Client: How does a minibinder grip a site that mixes greasy side chains, charged groups and a strand backbone that needs hydrogen bonds? The target is the sulfurtransferase complex subunit TusB from Gammaproteobacteria.

Target sequence: MVLHHLYGQQQLADCLALVGANDTLLIMDAGLLEVAGDALSALPCAVMLLNDTEFYGTDHSGPPVIDTSGWLELVCQHPHSMSWT

Starting binder: NRLELLAKRKNLIILDMDEDSVLINIFDDGNVYSYYLPLDASLEELEEFIEEIEEQIETMDEDIKKVVLRHLKIIRKAVLKKKKKRKKKAKKSQ

Consultant: Every structure and outcome here is computed, with no binding measurement behind it. At the start, the binder's first strand pairs with the backbone of target Ser81 and Ser83. Its first helix rests against target Leu18, His80 and Met82, and its third helix against target Tyr7, Trp71 and Leu72. Each round puts substitutions into the current lead, the best binder so far, and is judged against it.

Client: What does p.Ile14Leu/p.Asp63Leu do?

Consultant: The modelled interface holds level, so the starting design stays. In the first strand, Leu14 meets target Met82 more fully than isoleucine does. In the third helix, Leu63 lies against target Thr85, just as the aspartate does. The added hydrophobic contact brings no net benefit.

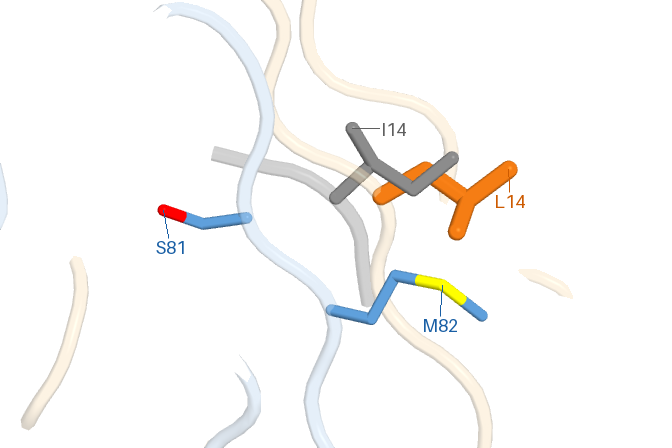
Binder p.Ile14Leu with target Ser81 and Met82, showing the old side chain in gray, the new one in orange and target residues in blue. Dashes in these pictures mark polar contacts in a single prediction; the text counts only contacts that most of the models share.

Client: And p.Asp18Ile/p.Ile74Met?

Consultant: The modelled interface deteriorates. Binder loop position 18 loses its faint touch on target Cys76. In the third helix, Met74 keeps target Trp71 but leaves Leu72 for Met28, Leu50 and Thr68, while binder Leu12 loses target Trp84. Reaching more neighbors need not mean fitting better.

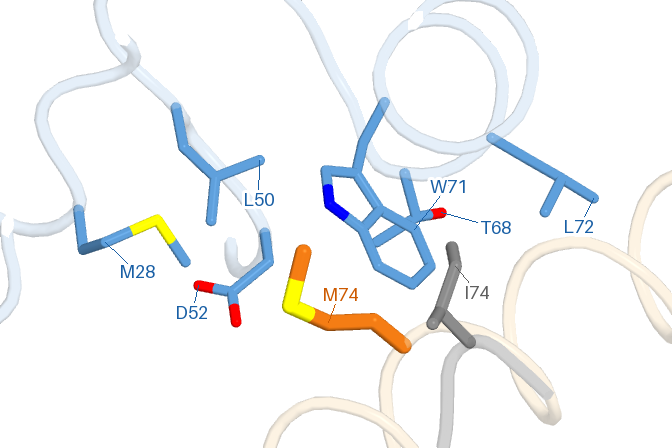
Binder p.Ile74Met with target Met28, Leu50, Thr68, Trp71 and Leu72.

Client: How does p.Asn1Ser/p.Leu15Ile fare?

Consultant: The modelled interface improves, and this becomes the current lead. Binder position 1 has no lasting target contact either way. Ile15 keeps the backbone hydrogen bond to target Ser81 and now also nestles against that residue, and binder Met17 gains a backbone bond to target Pro79. Beta-branched isoleucine favors strands and may steady the pairing, though its effect is not separated from that of Ser1.

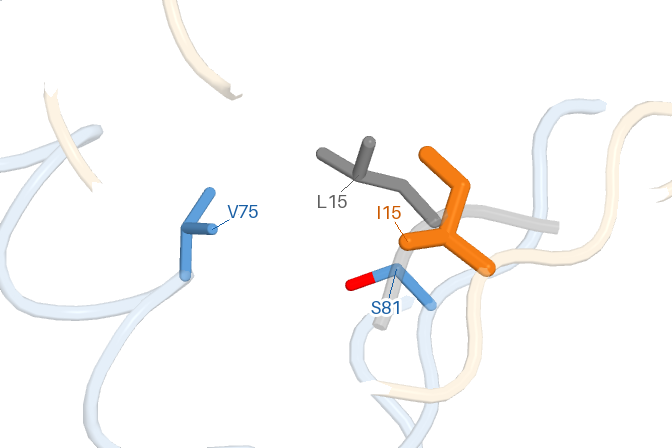
Binder p.Leu15Ile with target Val75 and Ser81.

Client: What about p.Lys10Ala/p.Pro38Ser?

Consultant: The modelled interface improves again, and both substitutions carry forward. Binder loop position 10 only grazes target Gln11 before and after, and position 38, in the third strand, has no steady partner. Elsewhere, binder Arg2 gains a salt bridge to target Asp23, and binder Leu3 and Leu6 reach target His80 and His4, respectively. The first helix may settle differently, but contacts at the substituted positions do not explain the gain.

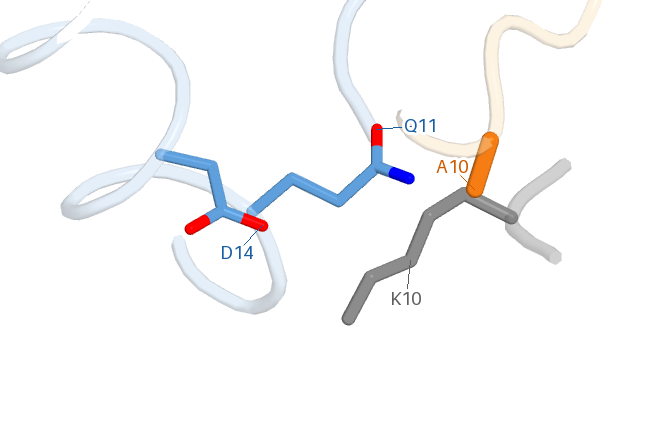
Binder p.Lys10Ala with target Gln11 and Asp14.

Client: What happens with p.His71Ala/p.Lys77Glu?

Consultant: The modelled interface deteriorates sharply, to the point that the binder cannot be placed reliably. In the current lead's third helix, His71 touches target His5 and hydrogen-bonds to target Tyr7, while Lys77 leans on target Leu72. Alanine cannot make that bond and glutamate reverses a charge, so either could contribute.

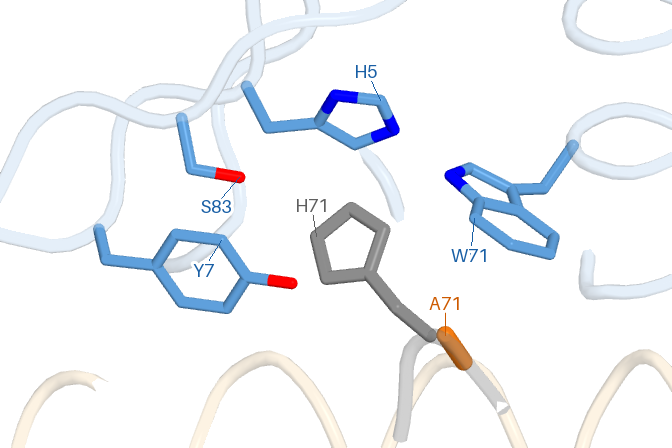
Binder p.His71Ala with target His5, Tyr7, Trp71 and Ser83.

Client: And p.Ile15Lys/p.Met17Asp?

Consultant: This pair brings a large deterioration in the modelled interface. The binder shifts, and both positions lose their hold, including the backbone bonds to target Ser81 and Pro79. Backbone pairing still depends on side chains: charges are costly to shield from water, and aspartate is a poor strand former, which may explain the disruption.

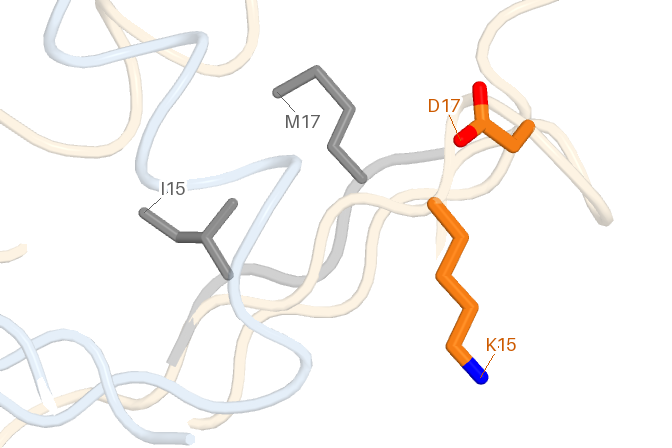
Binder p.Ile15Lys/p.Met17Asp, with the old binder laid onto the new pose and no target residue near enough to draw.

Client: What comes of p.Arg70Glu/p.His71Ser?

Consultant: Here the modelled interface deteriorates. Binder Arg70 forms a salt bridge with target Asp52 and lies against target Trp71, whereas Glu70 merely brushes that ring and target Tyr7. Binder Ser71 loses histidine's hydrogen bond to Tyr7. Plausibly, Asp52 repels the glutamate and serine is too short.

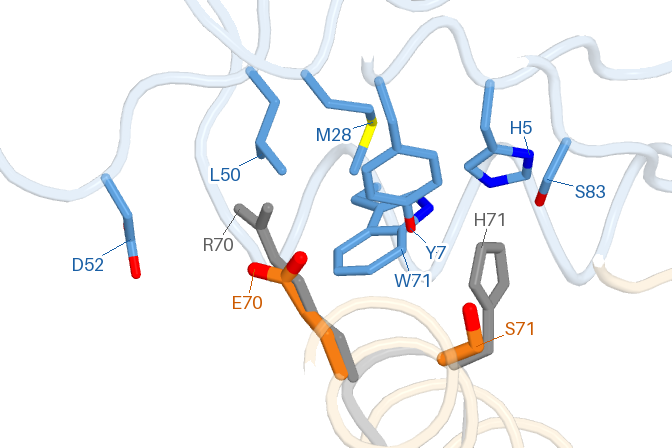
Binder p.Arg70Glu/p.His71Ser with target His5, Tyr7, Asp52, Trp71 and Ser83.

Client: How about p.Arg9Pro/p.Ile74Val?

Consultant: The modelled interface deteriorates severely. In the first helix, Pro9 gives up arginine's salt bridge to target Asp14 and its contacts with target Gln11, Leu18 and Trp84. Binder Val74 retains target Trp71, Leu72 and Val75. Proline, which also disrupts helices, is the likelier cause, though it is not tested alone.

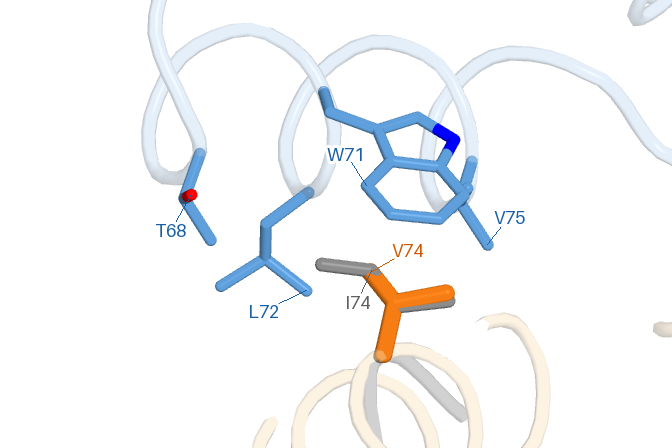
Binder p.Ile74Val with target Thr68, Trp71, Leu72 and Val75.

Client: What does p.Asp16Ser/p.Ile74Trp give?

Consultant: Another steep deterioration of the modelled interface. Binder Ser16 preserves the hydrogen bond to target His80. Trp74 keeps target Trp71 but trades Leu72 and Val75 for Thr68, and binder Ile13 loses its backbone bond to target Ser83. The bulky ring may fit this patch poorly and disturb the strand as well.

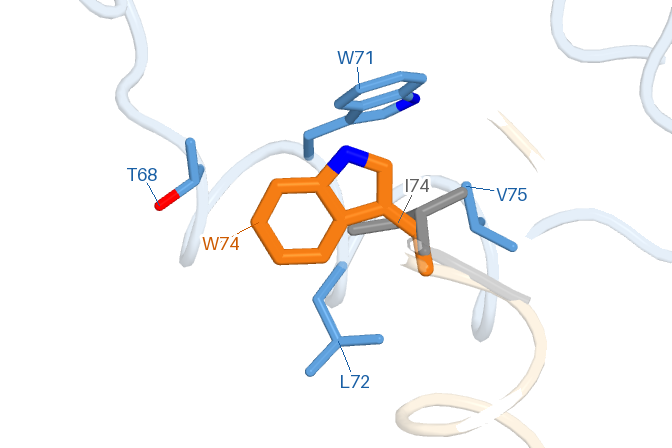
Binder p.Ile74Trp with target Thr68, Trp71, Leu72 and Val75.

Client: And p.Asp16Leu/p.Val67Tyr?

Consultant: The modelled interface deteriorates. Binder Leu16 still touches target His80, but its side chain cannot hydrogen-bond. In the third helix, Tyr67 keeps valine's contact with target Tyr7 and adds Thr85. The lost polar bond or the extra bulk may outweigh that addition.

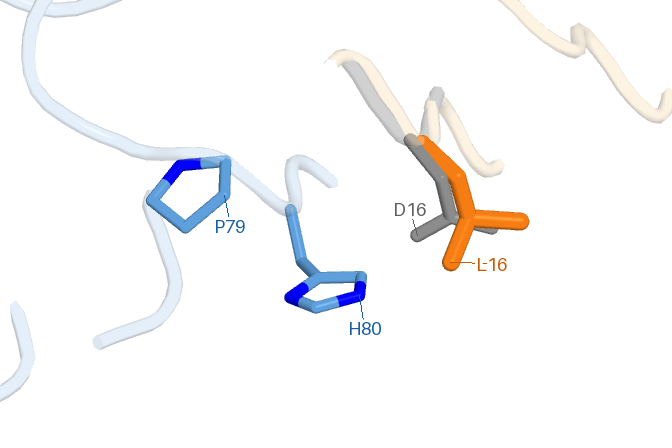
Binder p.Asp16Leu with target Pro79 and His80.

Client: Where does p.Val67Leu/p.Arg70Val leave things?

Consultant: The current lead stays, as the modelled interface deteriorates. Binder Leu67 still meets target Tyr7 and Val70 still meets target Trp71, but the salt bridge to target Asp52 disappears. Both replacements of Arg70 accompany a decline, suggesting that its length or charge helps, although neither comes alone.

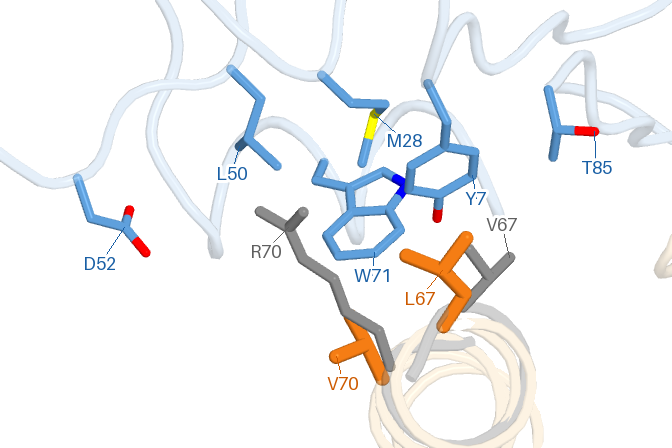
Binder p.Val67Leu/p.Arg70Val with target Tyr7, Asp52, Trp71 and Thr85.

Client: What about p.Leu6Met/p.Ala78Pro?

Consultant: The modelled interface deteriorates greatly. Binder Met6 keeps leucine's target partners, His4, Leu18, Met82 and Trp84. Pro78 loses alanine's light touch on target Leu72, Val75 and Cys76. Binder Lys81 also loses its salt bridge to target Glu73, and binder Ile13 its bond to target Ser83. Distortion of the third helix by proline is a reasonable inference.

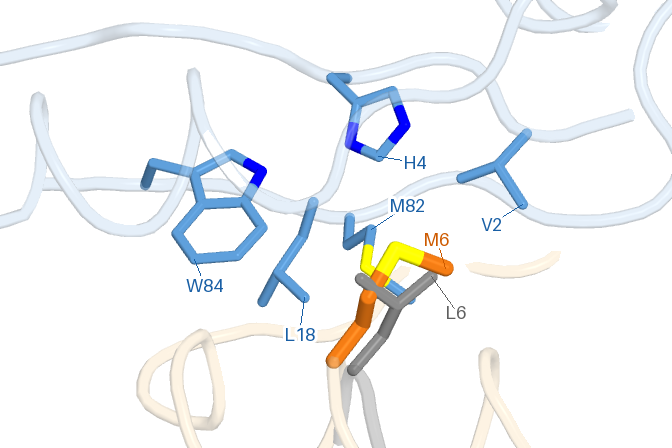
Binder p.Leu6Met with target His4, Leu18, Met82 and Trp84.

Client: How does p.Arg2Glu/p.Lys82Ile turn out?

Consultant: With this pair the modelled interface deteriorates. In the first helix, Glu2 loses arginine's salt bridge to target Asp23 and its hydrogen bond to the backbone of target Leu18. In the third helix, Ile82 gives up only a marginal contact with target Cys76. Binder Leu3 and Leu6 also shed contacts, so the charge reversal may loosen the first helix.

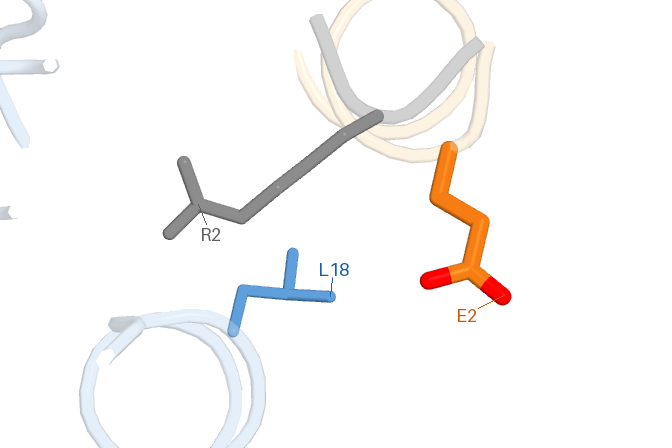
Binder p.Arg2Glu with target Leu18, the old binder laid onto the new pose.

Client: And p.His71Asp/p.Lys81Arg?

Consultant: The modelled interface improves, making this the current lead. Binder Asp71 gives up target His5 but hydrogen-bonds to target Ser83 as well as Tyr7, and Arg81 preserves the salt bridge to target Glu73. Binder Asn11 gains backbone bonds to target Gln11 and Thr85, while binder Arg2 loses its links. A carboxylate can accept bonds from both hydroxyls, which may set it apart from alanine and the shorter serine, but Arg81 could share the credit.

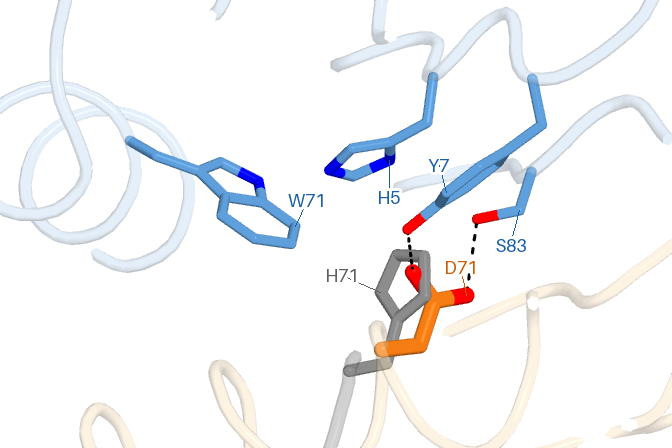
Binder p.His71Asp with target His5, Tyr7, Trp71 and Ser83.

Client: What follows from p.Leu12Met/p.Asp16Glu?

Consultant: The modelled interface is essentially unchanged, and neither substitution is kept. In the first strand, Met12 covers target Met82 and Trp84 as leucine does. Glu16 stays against target His80 without the hydrogen bond, which suggests that this bond is dispensable here.

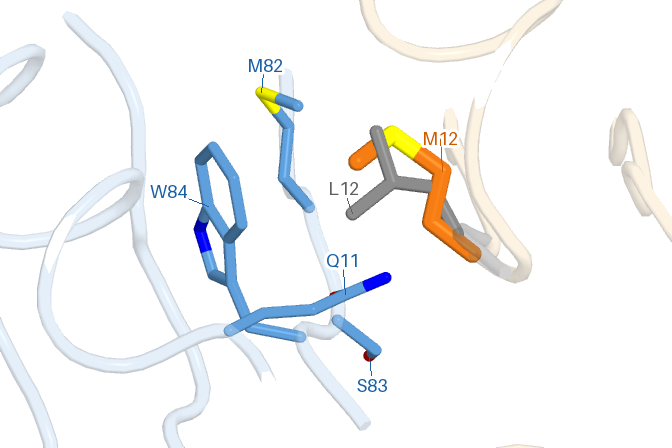
Binder p.Leu12Met with target Gln11, Met82, Ser83 and Trp84.

Client: And p.Leu12Met/p.Ile13Ala?

Consultant: This time the modelled interface deteriorates. Binder Ala13 keeps the backbone bond to target Ser83 but loses isoleucine's snug fit against it, and Met12 moves from target Met82 and Trp84 to Ser83 and Thr85. Binder Asn11 loses its backbone bonds too. Since Met12 is tolerated in the previous round, trimming Ile13 is the likelier cause.

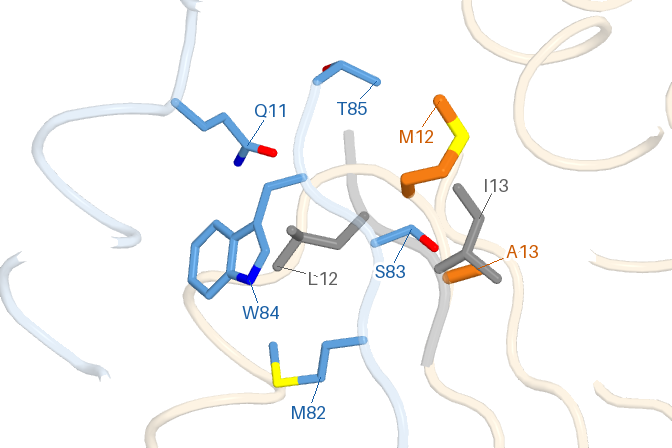
Binder p.Leu12Met/p.Ile13Ala with target Gln11, Met82, Ser83, Trp84 and Thr85.

Client: Which design is best overall?

Consultant: The one carrying p.Asn1Ser/p.Lys10Ala/p.Leu15Ile/p.Pro38Ser/p.His71Asp/p.Lys81Arg. Its modelled interface improves greatly on the start and is predicted with confidence.

Final binder: SRLELLAKRANLIIIDMDEDSVLINIFDDGNVYSYYLSLDASLEELEEFIEEIEEQIETMDEDIKKVVLRDLKIIRKAVLRKKKKRKKKAKKSQ

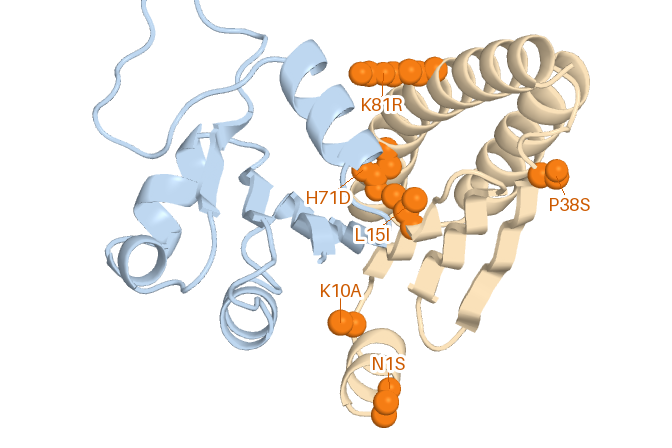
The whole final complex, with the target in pale blue, the binder in pale orange and side chains that differ from the start as orange spheres.

Client: So what does this target want from a binder?

Consultant: The predictions favor a strand whose positions 13, 15 and 17 pair with the backbone of target Ser83, Ser81 and Pro79. Isoleucine suits 13 and 15, and leucine or methionine at 12 covers target Met82 and Trp84.

In the binder's third helix, they favor Val67 and Arg70 against target Tyr7, an acceptor such as Asp71 for target Tyr7 and Ser83, a medium-sized hydrophobe such as Ile74 on target Trp71, Leu72 and Val75, and a positive charge at 81 facing target Glu73. In the first helix, Leu6 covers target Leu18 and Trp84, and Arg9 pairs with target Asp14.

They disfavor proline in these helices, charges at binder positions 15 and 17, glutamate at 2, replacing Arg70, very small side chains at 13 or 71, and long or bulky ones at 74. Because the substitutions all come in pairs, each single-position preference remains an inference.